# Swaps in a nanobody against the toxin CcdB

Target, the toxin CcdB from Burkholderiales: MARFDLYLNPNEDSRNSTPYVVDVQSDHVGSLPTRVVIPLRRSNLLGYTGAPSDLLPSFVIDGEDCFLDTPAMAAVPAGVLGKRIGSLGEFRGLIADARDRLFGGY

Starting nanobody, numbered sequentially along the chain: QVQLQESGGGSVQAGGSLRLSCVASGSTLIPASWDWYRQAPGKQRELVAGIDSDGNTVYGDFVKGRFTISRDNAKNTVYLQMDSLKPEDTAVYYCAALLANPQRRIRNYWGHGTQVTVSS

A model of the two together, with the target as the first chain:
Amino acid sequence: MARFDLYLNPNEDSRNSTPYVVDVQSDHVGSLPTRVVIPLRRSNLLGYTGAPSDLLPSFVIDGEDCFLDTPAMAAVPAGVLGKRIGSLGEFRGLIADARDRLFGGY
Amino acid sequence: QVQLQESGGGSVQAGGSLRLSCVASGSTLIPASWDWYRQAPGKQRELVAGIDSDGNTVYGDFVKGRFTISRDNAKNTVYLQMDSLKPEDTAVYYCAALLANPQRRIRNYWGHGTQVTVSS
């Protein structure tokens, strides 16, 4: 498993509202028993908020309209991340900007 | 319509080598990532190797340095060099590609698979 790897959400109960998670943990600490992930939630969950698109960037993944729910990042046990779909490393800058928006005071 | 086609499979004796190729056609996009998976009879499909657009790689634990993934973006092709093959490596090998456009529309595509058979 590597940073920016895209997974099917391992929690089947929330998969309808949250189809994917993305690994955002540095590979330099890849031996830890957990990985920090950000959920990709269905865009119909945004509601009428006007939330900044740089904090919550959007993606369409296999036809599913999603947003990166950056404030909902969480650690999960590394062993539960089973269904890898590919890598979003091409979007590393976009994801890093969202993380920095959350923590850096944009 | 994007199509992925594997080639290079076949039969080999234990300790031998094979090189698999997978070419993508039907798109001008260079894949964001390529993966190789394998599935043996009665077993679940498992990740063999992956490579992203920067060339960063991941490998399944069973590979133990025997396989090497690489990509050639000019040919829209991914390779899997398999060395020191064991009978346990006998499986159908599939390539997969994640294609992304600048509007962040992302699609996962699969090839049809190629058989690898390793005799003891």

Nothing here is measured: every structure and every effect on binding is a computed prediction.

## S53P

The first step replaces the binder's S53, a CDR2 residue that only grazes the target's E90. Relative to the starting design, the first reference, predicted binding worsens greatly. Proline lies loosely against the target's S87, G89 and E90. These contacts do not explain the loss, though proline's rigid ring may distort CDR2.

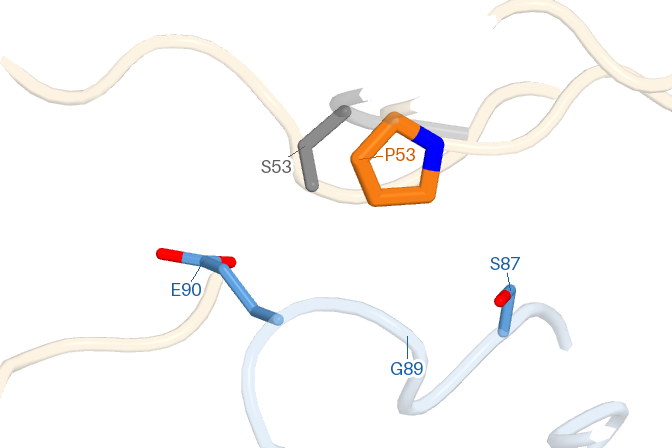
S53P beside the target's S87, G89 and E90, with the old side chain gray, the new one orange and target residues blue. These views use one predicted model apiece and draw its polar contacts as dashes; some don't hold up in repeat predictions, and the text doesn't count them.

## A32S/I106V/N108L

In CDR1, A32 rests on the target's E90. In CDR3, I106 lies against the target's F59, I61 and F91 and pairs its backbone with V60 and D62, while N108 touches I85 and hydrogen-bonds to D62 through its backbone. Variant and reference are predicted to bind about equally, so the reference stays.

S32 hydrogen-bonds to E90, V106 trades F59 and F91 for L88, and L108 leaves I85. The backbone bonds survive, and the side-chain gains and losses may cancel.

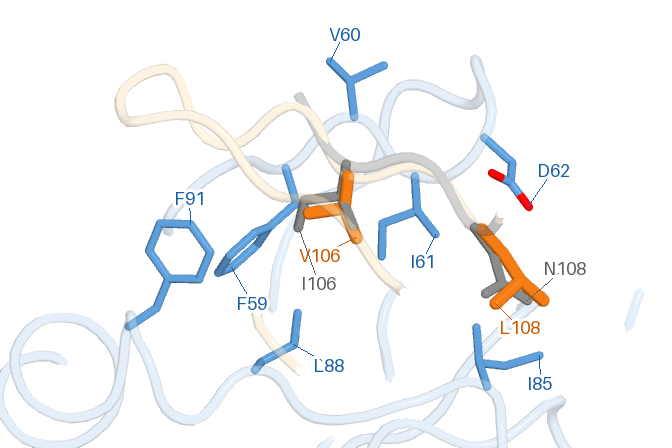
I106V and N108L with the target's F59, V60, I61, D62, I85, L88 and F91.

## A32K/R104L/R105E

A32 touches the target's E90. In CDR3, R104 lies across the target's F59, F91 and L94 and hydrogen-bonds to the backbones of S58 and V60, and R105 rests on V60. In silico, affinity falls far below the reference. No reliable pose emerges. Leucine cannot reproduce arginine's reach or polar tip, a plausible cost, but the other swaps may share the blame.

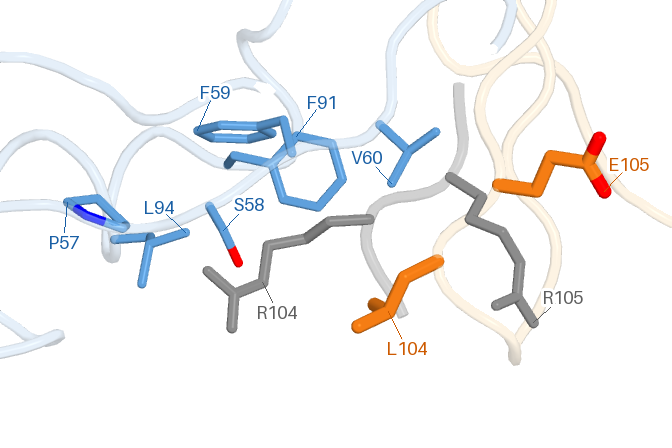
R104L and R105E, laid onto the earlier pose, near the target's S58, F59, V60, F91 and L94.

## A100R/I106L

The CDR3 residues A100 and I106 both touch the target's F91, and I106 also meets F59 and I61. The paired swap is predicted to weaken binding severely. The variant cannot be placed with confidence. A long, charged arginine and a differently branched leucine could each disturb this hydrophobic patch.

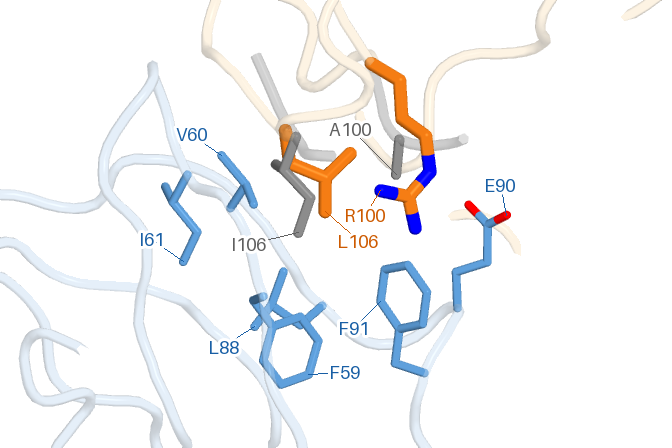
A100R and I106L, laid onto the earlier pose, near the target's F59, I61, E90 and F91.

## D35M/A100R/R104F

D35 in CDR1 forms a salt bridge with the target's R84, while A100 and R104 both lie against its F91. The computed effect on binding is strongly negative, and the pose is uncertain. Methionine cannot form the salt bridge, and phenylalanine lacks arginine's hydrogen-bonding tip. A100R recurs from the previous step, but is again not isolated.

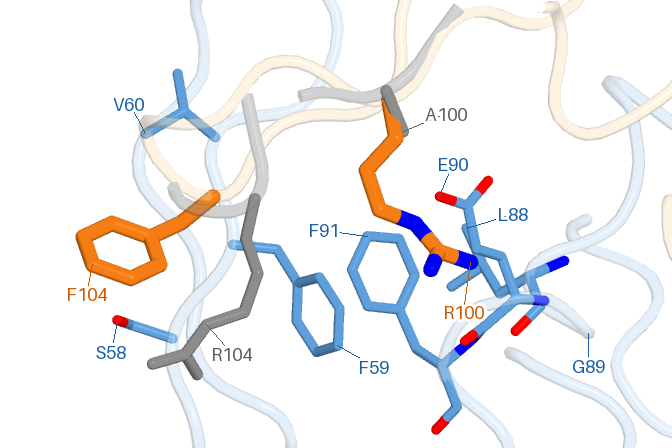
A100R and R104F, laid onto the earlier pose, near the target's S58, F59, E90 and F91.

## N108T

N108 touches the target's I85 and uses its backbone to hydrogen-bond to D62. With threonine here, predicted binding improves, and the variant becomes the reference. T108 gives up I85 but keeps the backbone bond, settles against D62 and adds a side-chain hydrogen bond to it. A short hydroxyl-bearing residue probably suits this carboxylate, offering a bond that leucine could not.

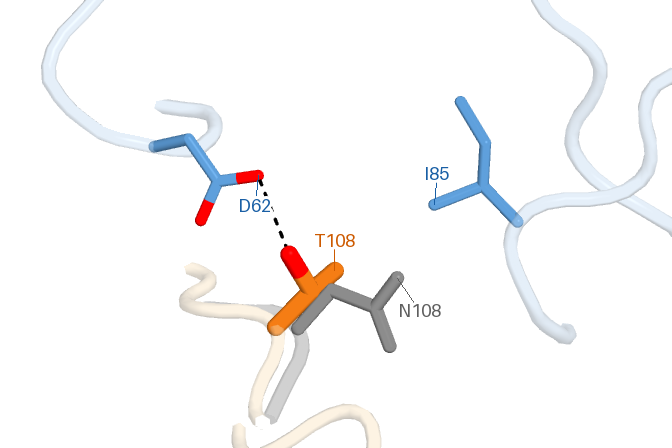
N108T with the target's D62 and I85.

## G50N/I106V

G50 in CDR2 brushes the target's R84, and I106 sits against its F59, I61 and F91. Set against the N108T reference, the variant is expected to bind far more weakly. Its placement is unreliable, so contacts offer no explanation. V106 was tolerated earlier in different company, and the loss may belong to this combination more than to either swap.

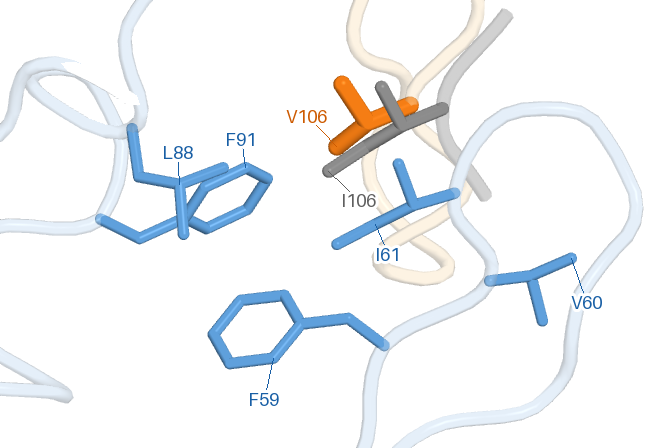
I106V with the target's F59, V60, I61, L88 and F91.

## I106N

Here I106 changes alone, at its seat among the target's F59, I61 and F91. Modelled affinity declines steeply from the reference, and no trustworthy pose is found. Asparagine is close to isoleucine in size and could in principle make the same backbone bonds. The likely problem is a polar amide on a surface that favors hydrocarbon.

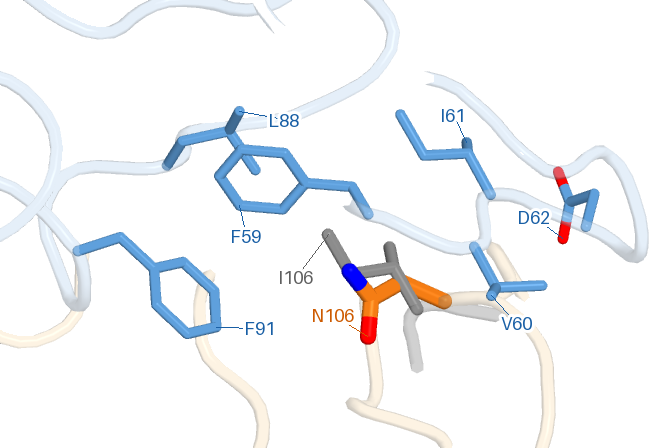
I106N, laid onto the earlier pose, among the target's F59, I61, L88 and F91.

## S33R/G50V/R104L

S33 in CDR1 touches the target's S87 and hydrogen-bonds to its backbone, and G50 skims R84. R104, lying on F59, F91 and L94, now bonds to the target's S58 side chain as well as its backbone. These swaps greatly weaken predicted binding and leave the pose unresolved. Added bulk at 33 and 50 may crowd the interface, while leucine forfeits arginine's side-chain hydrogen bonds.

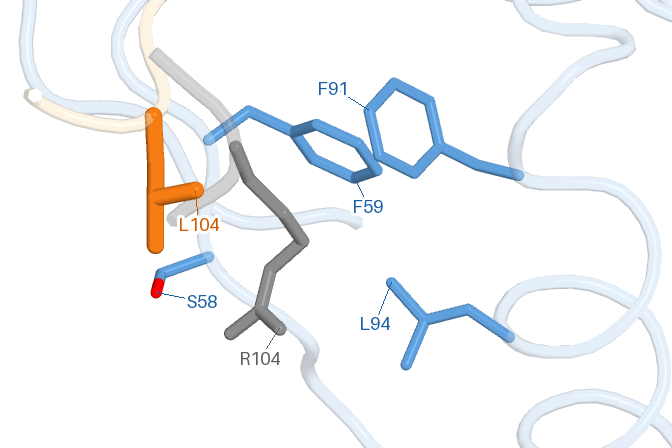
R104L, laid onto the earlier pose, near the target's S58, F59, F91 and L94.

## S53H

The binder's S53 has only a glancing contact with the target's E90. The predicted effect of histidine is about neutral, and the reference is retained. H53 leans on E90, but the binder's A32 loses its contact there and I106 parts from the target's F91. The position appears to have room for a ring, at no net profit.

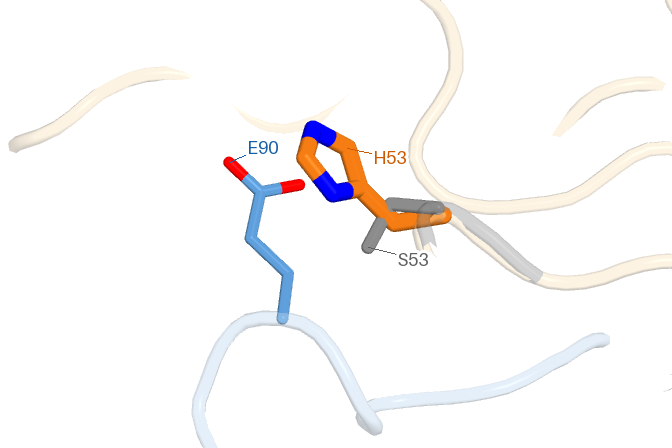
S53H beside the target's E90.

## A100T

A100 rests against the ring of the target's F91. With threonine in its place, predicted binding worsens. T100 keeps F91 and gains a hydrogen bond to E90, but the binder's R104 loses its bond to the S58 side chain. A larger residue may nudge CDR3 out of its best position, so that the new bond does not repay the cost.

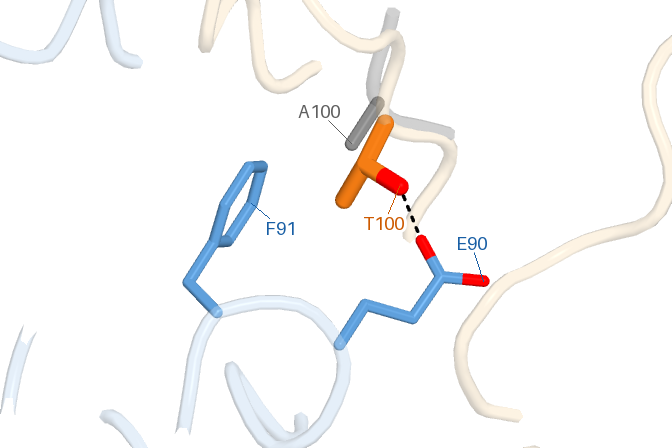
A100T with the target's E90 and F91.

## D35Y/G50D/N56V

D35 pairs with the target's R84, while in CDR2, G50 grazes R84 and N56 grazes R92. Against the reference, this variant is predicted to bind much more weakly. No dependable pose is obtained. Tyrosine removes the charge partner of R84 and adds bulk, and an aspartate at 50 apparently cannot rescue the combination.

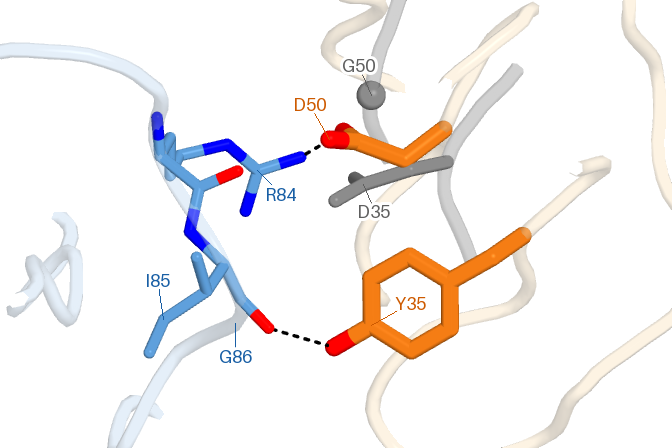
D35Y and G50D near the target's R84, I85 and G86.

## S33N/R105I

S33 lies on the target's S87 and bonds to its backbone, and R105 rests on the target's V60. In silico, affinity improves over the reference, and both swaps are carried forward.

N33 spreads over G86 and S87 without the hydrogen bond, and I105 keeps V60. Elsewhere, the binder's L47 meets the target's R84 and its D52 forms a salt bridge with R92. Isoleucine is a natural hydrophobic partner for valine, though this step cannot apportion the gain.

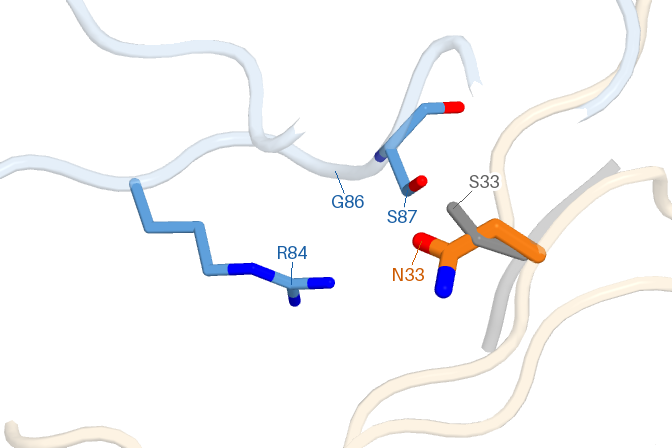
S33N near the target's R84, G86 and S87.

## G50N/G55L/L99Y

In the new reference, neither G50 and G55 in CDR2 nor L99 in CDR3 touches the target consistently. Together the swaps strengthen predicted binding, and this variant becomes the reference.

N50 only brushes the target's R84 and S87, and L55 and Y99 make no lasting contact. In the framework, however, Y37 gains a hydrogen bond to the R84 side chain and W110 meets I85. The binder's N33 loses its packing, and D54 its salt bridge with R92. The benefit may be indirect, through loop shape or the seating of the nanobody. G50N, part of an earlier loss, is evidently acceptable in this setting.

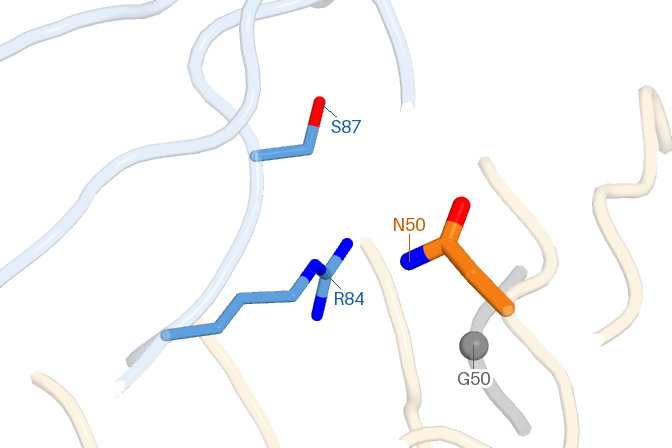
G50N near the target's R84 and S87.

## I105R

This step restores the original arginine in place of I105, which lies on the target's V60. The effect on computed binding is negative. R105 still touches V60, and the binder's N33 regains its packing on S87, so the contacts alone do not show the cost. A compact hydrophobic side chain probably covers valine better than a flexible, charged one, which suggests that R105I contributed to the earlier gain.

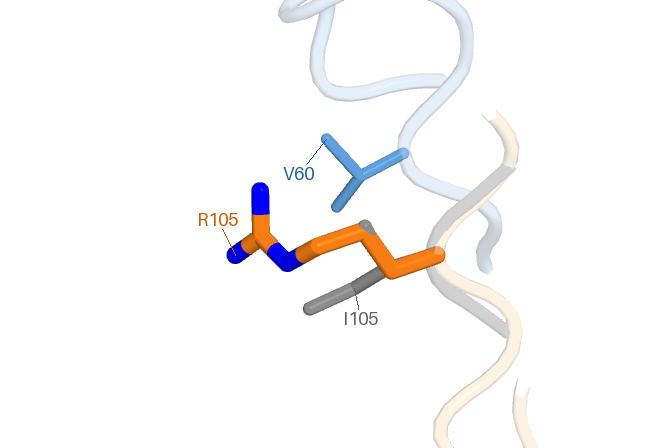
I105R against the target's V60.

## D35N/I105T

D35 holds the salt bridge to the target's R84, and I105 covers V60. With both replaced by neutral polar residues, predicted binding worsens greatly.

N35 merely brushes I85, while T105 stays on V60. The binder's N50 and V58 now engage R84, and D54 regains R92. However, Y37 loses its bond to the R84 side chain, L98 leaves G86 and T108 no longer packs against D62. Since asparagine nearly matches aspartate in shape, the missing charge is a likely cause, though the less hydrophobic T105 may contribute.

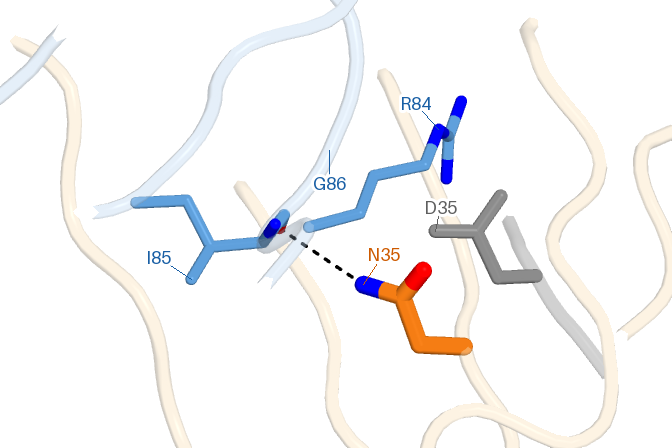
D35N near the target's R84, I85 and G86.

## N33E/D52L/R107T

In the current reference, N33 hydrogen-bonds to the backbone of the target's S87. D52 in CDR2 only skirts R92, and R107 in CDR3 skirts D62 and G63. The variant is expected to bind far more weakly than the reference, and its pose is undetermined. Glutamate cannot donate a side-chain hydrogen bond as asparagine can, and the other swaps remove charges that may attract R92 and D62 from a distance.

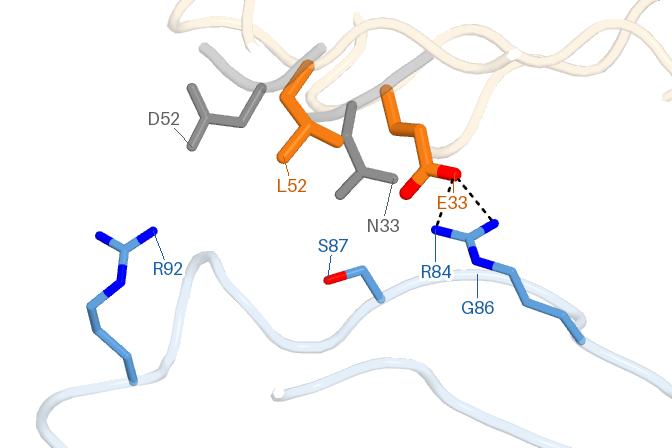
N33E and D52L near the target's R84, G86, S87 and R92.

## S53R/I106R/T108S

S53 now hydrogen-bonds to the target's E90, I106 sits among F59, I61, L88 and F91, and T108 bonds to and rests on D62. Computed affinity drops far below the reference, with no credible pose. A charge in the hydrophobic seat at 106 is the likeliest cause, consistent with I106N, although the other swaps are not tested separately.

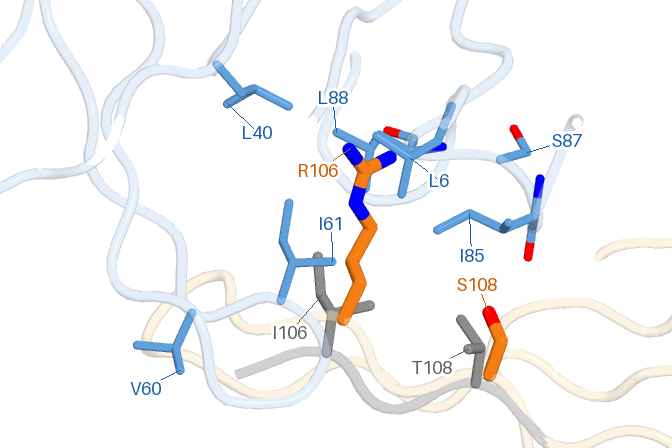
I106R and T108S, laid onto the earlier pose, near the target's V60, I61, I85 and L88.

## What CcdB wants from a binder

The best design carries S33N/G50N/G55L/L99Y/R105I/N108T. It is predicted to bind far better than the start, with a confidently modelled interface.

Final sequence: QVQLQESGGGSVQAGGSLRLSCVASGSTLIPANWDWYRQAPGKQRELVANIDSDLNTVYGDFVKGRFTISRDNAKNTVYLQMDSLKPEDTAVYYCAALYANPQRIIRTYWGHGTQVTVSS

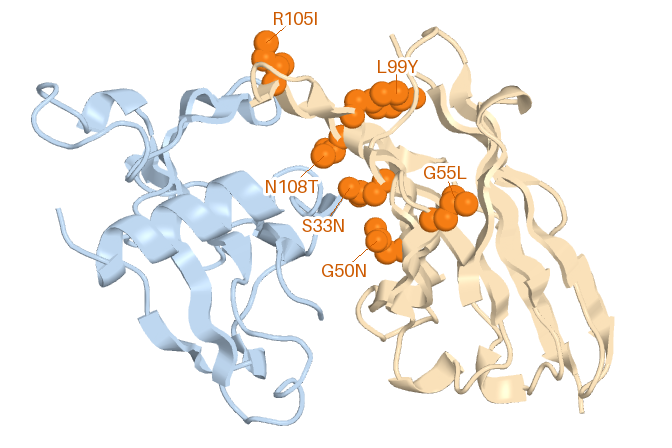
The final complex, with the target pale blue, the binder pale orange and the side chains that differ from the start as orange spheres.

The predictions favor a CDR3 that pairs its backbone with the target's V60 and D62 and covers the neighboring hydrophobic patch. Binder position 106 wants a hydrophobic side chain, with isoleucine the safest, against F59, I61, L88 and F91. Isoleucine also suits 105, over V60, and threonine suits 108, where it bonds to D62. A small alanine is preferred at 100, beside F91. Arginine at 104 both covers F59, F91 and L94 and bonds to S58; every variant replacing it fares much worse, though always with other swaps.

The other anchor is the target's R84, held by the binder's D35, Y37 and L47. The predictions favor keeping the negative charge at 35, again on evidence from combined swaps. Nearby, a modest polar residue at 33 can bond to the S87 backbone, while the binder's L98 and W110 cover G86 and I85. N50, L55 and Y99 help as a set, with little direct contact.

The predictions disfavor polar or charged residues at 106, larger ones at 100, arginine at 105 and proline at 53. An added hydrogen bond appears worthwhile only when it leaves the established contacts largely intact.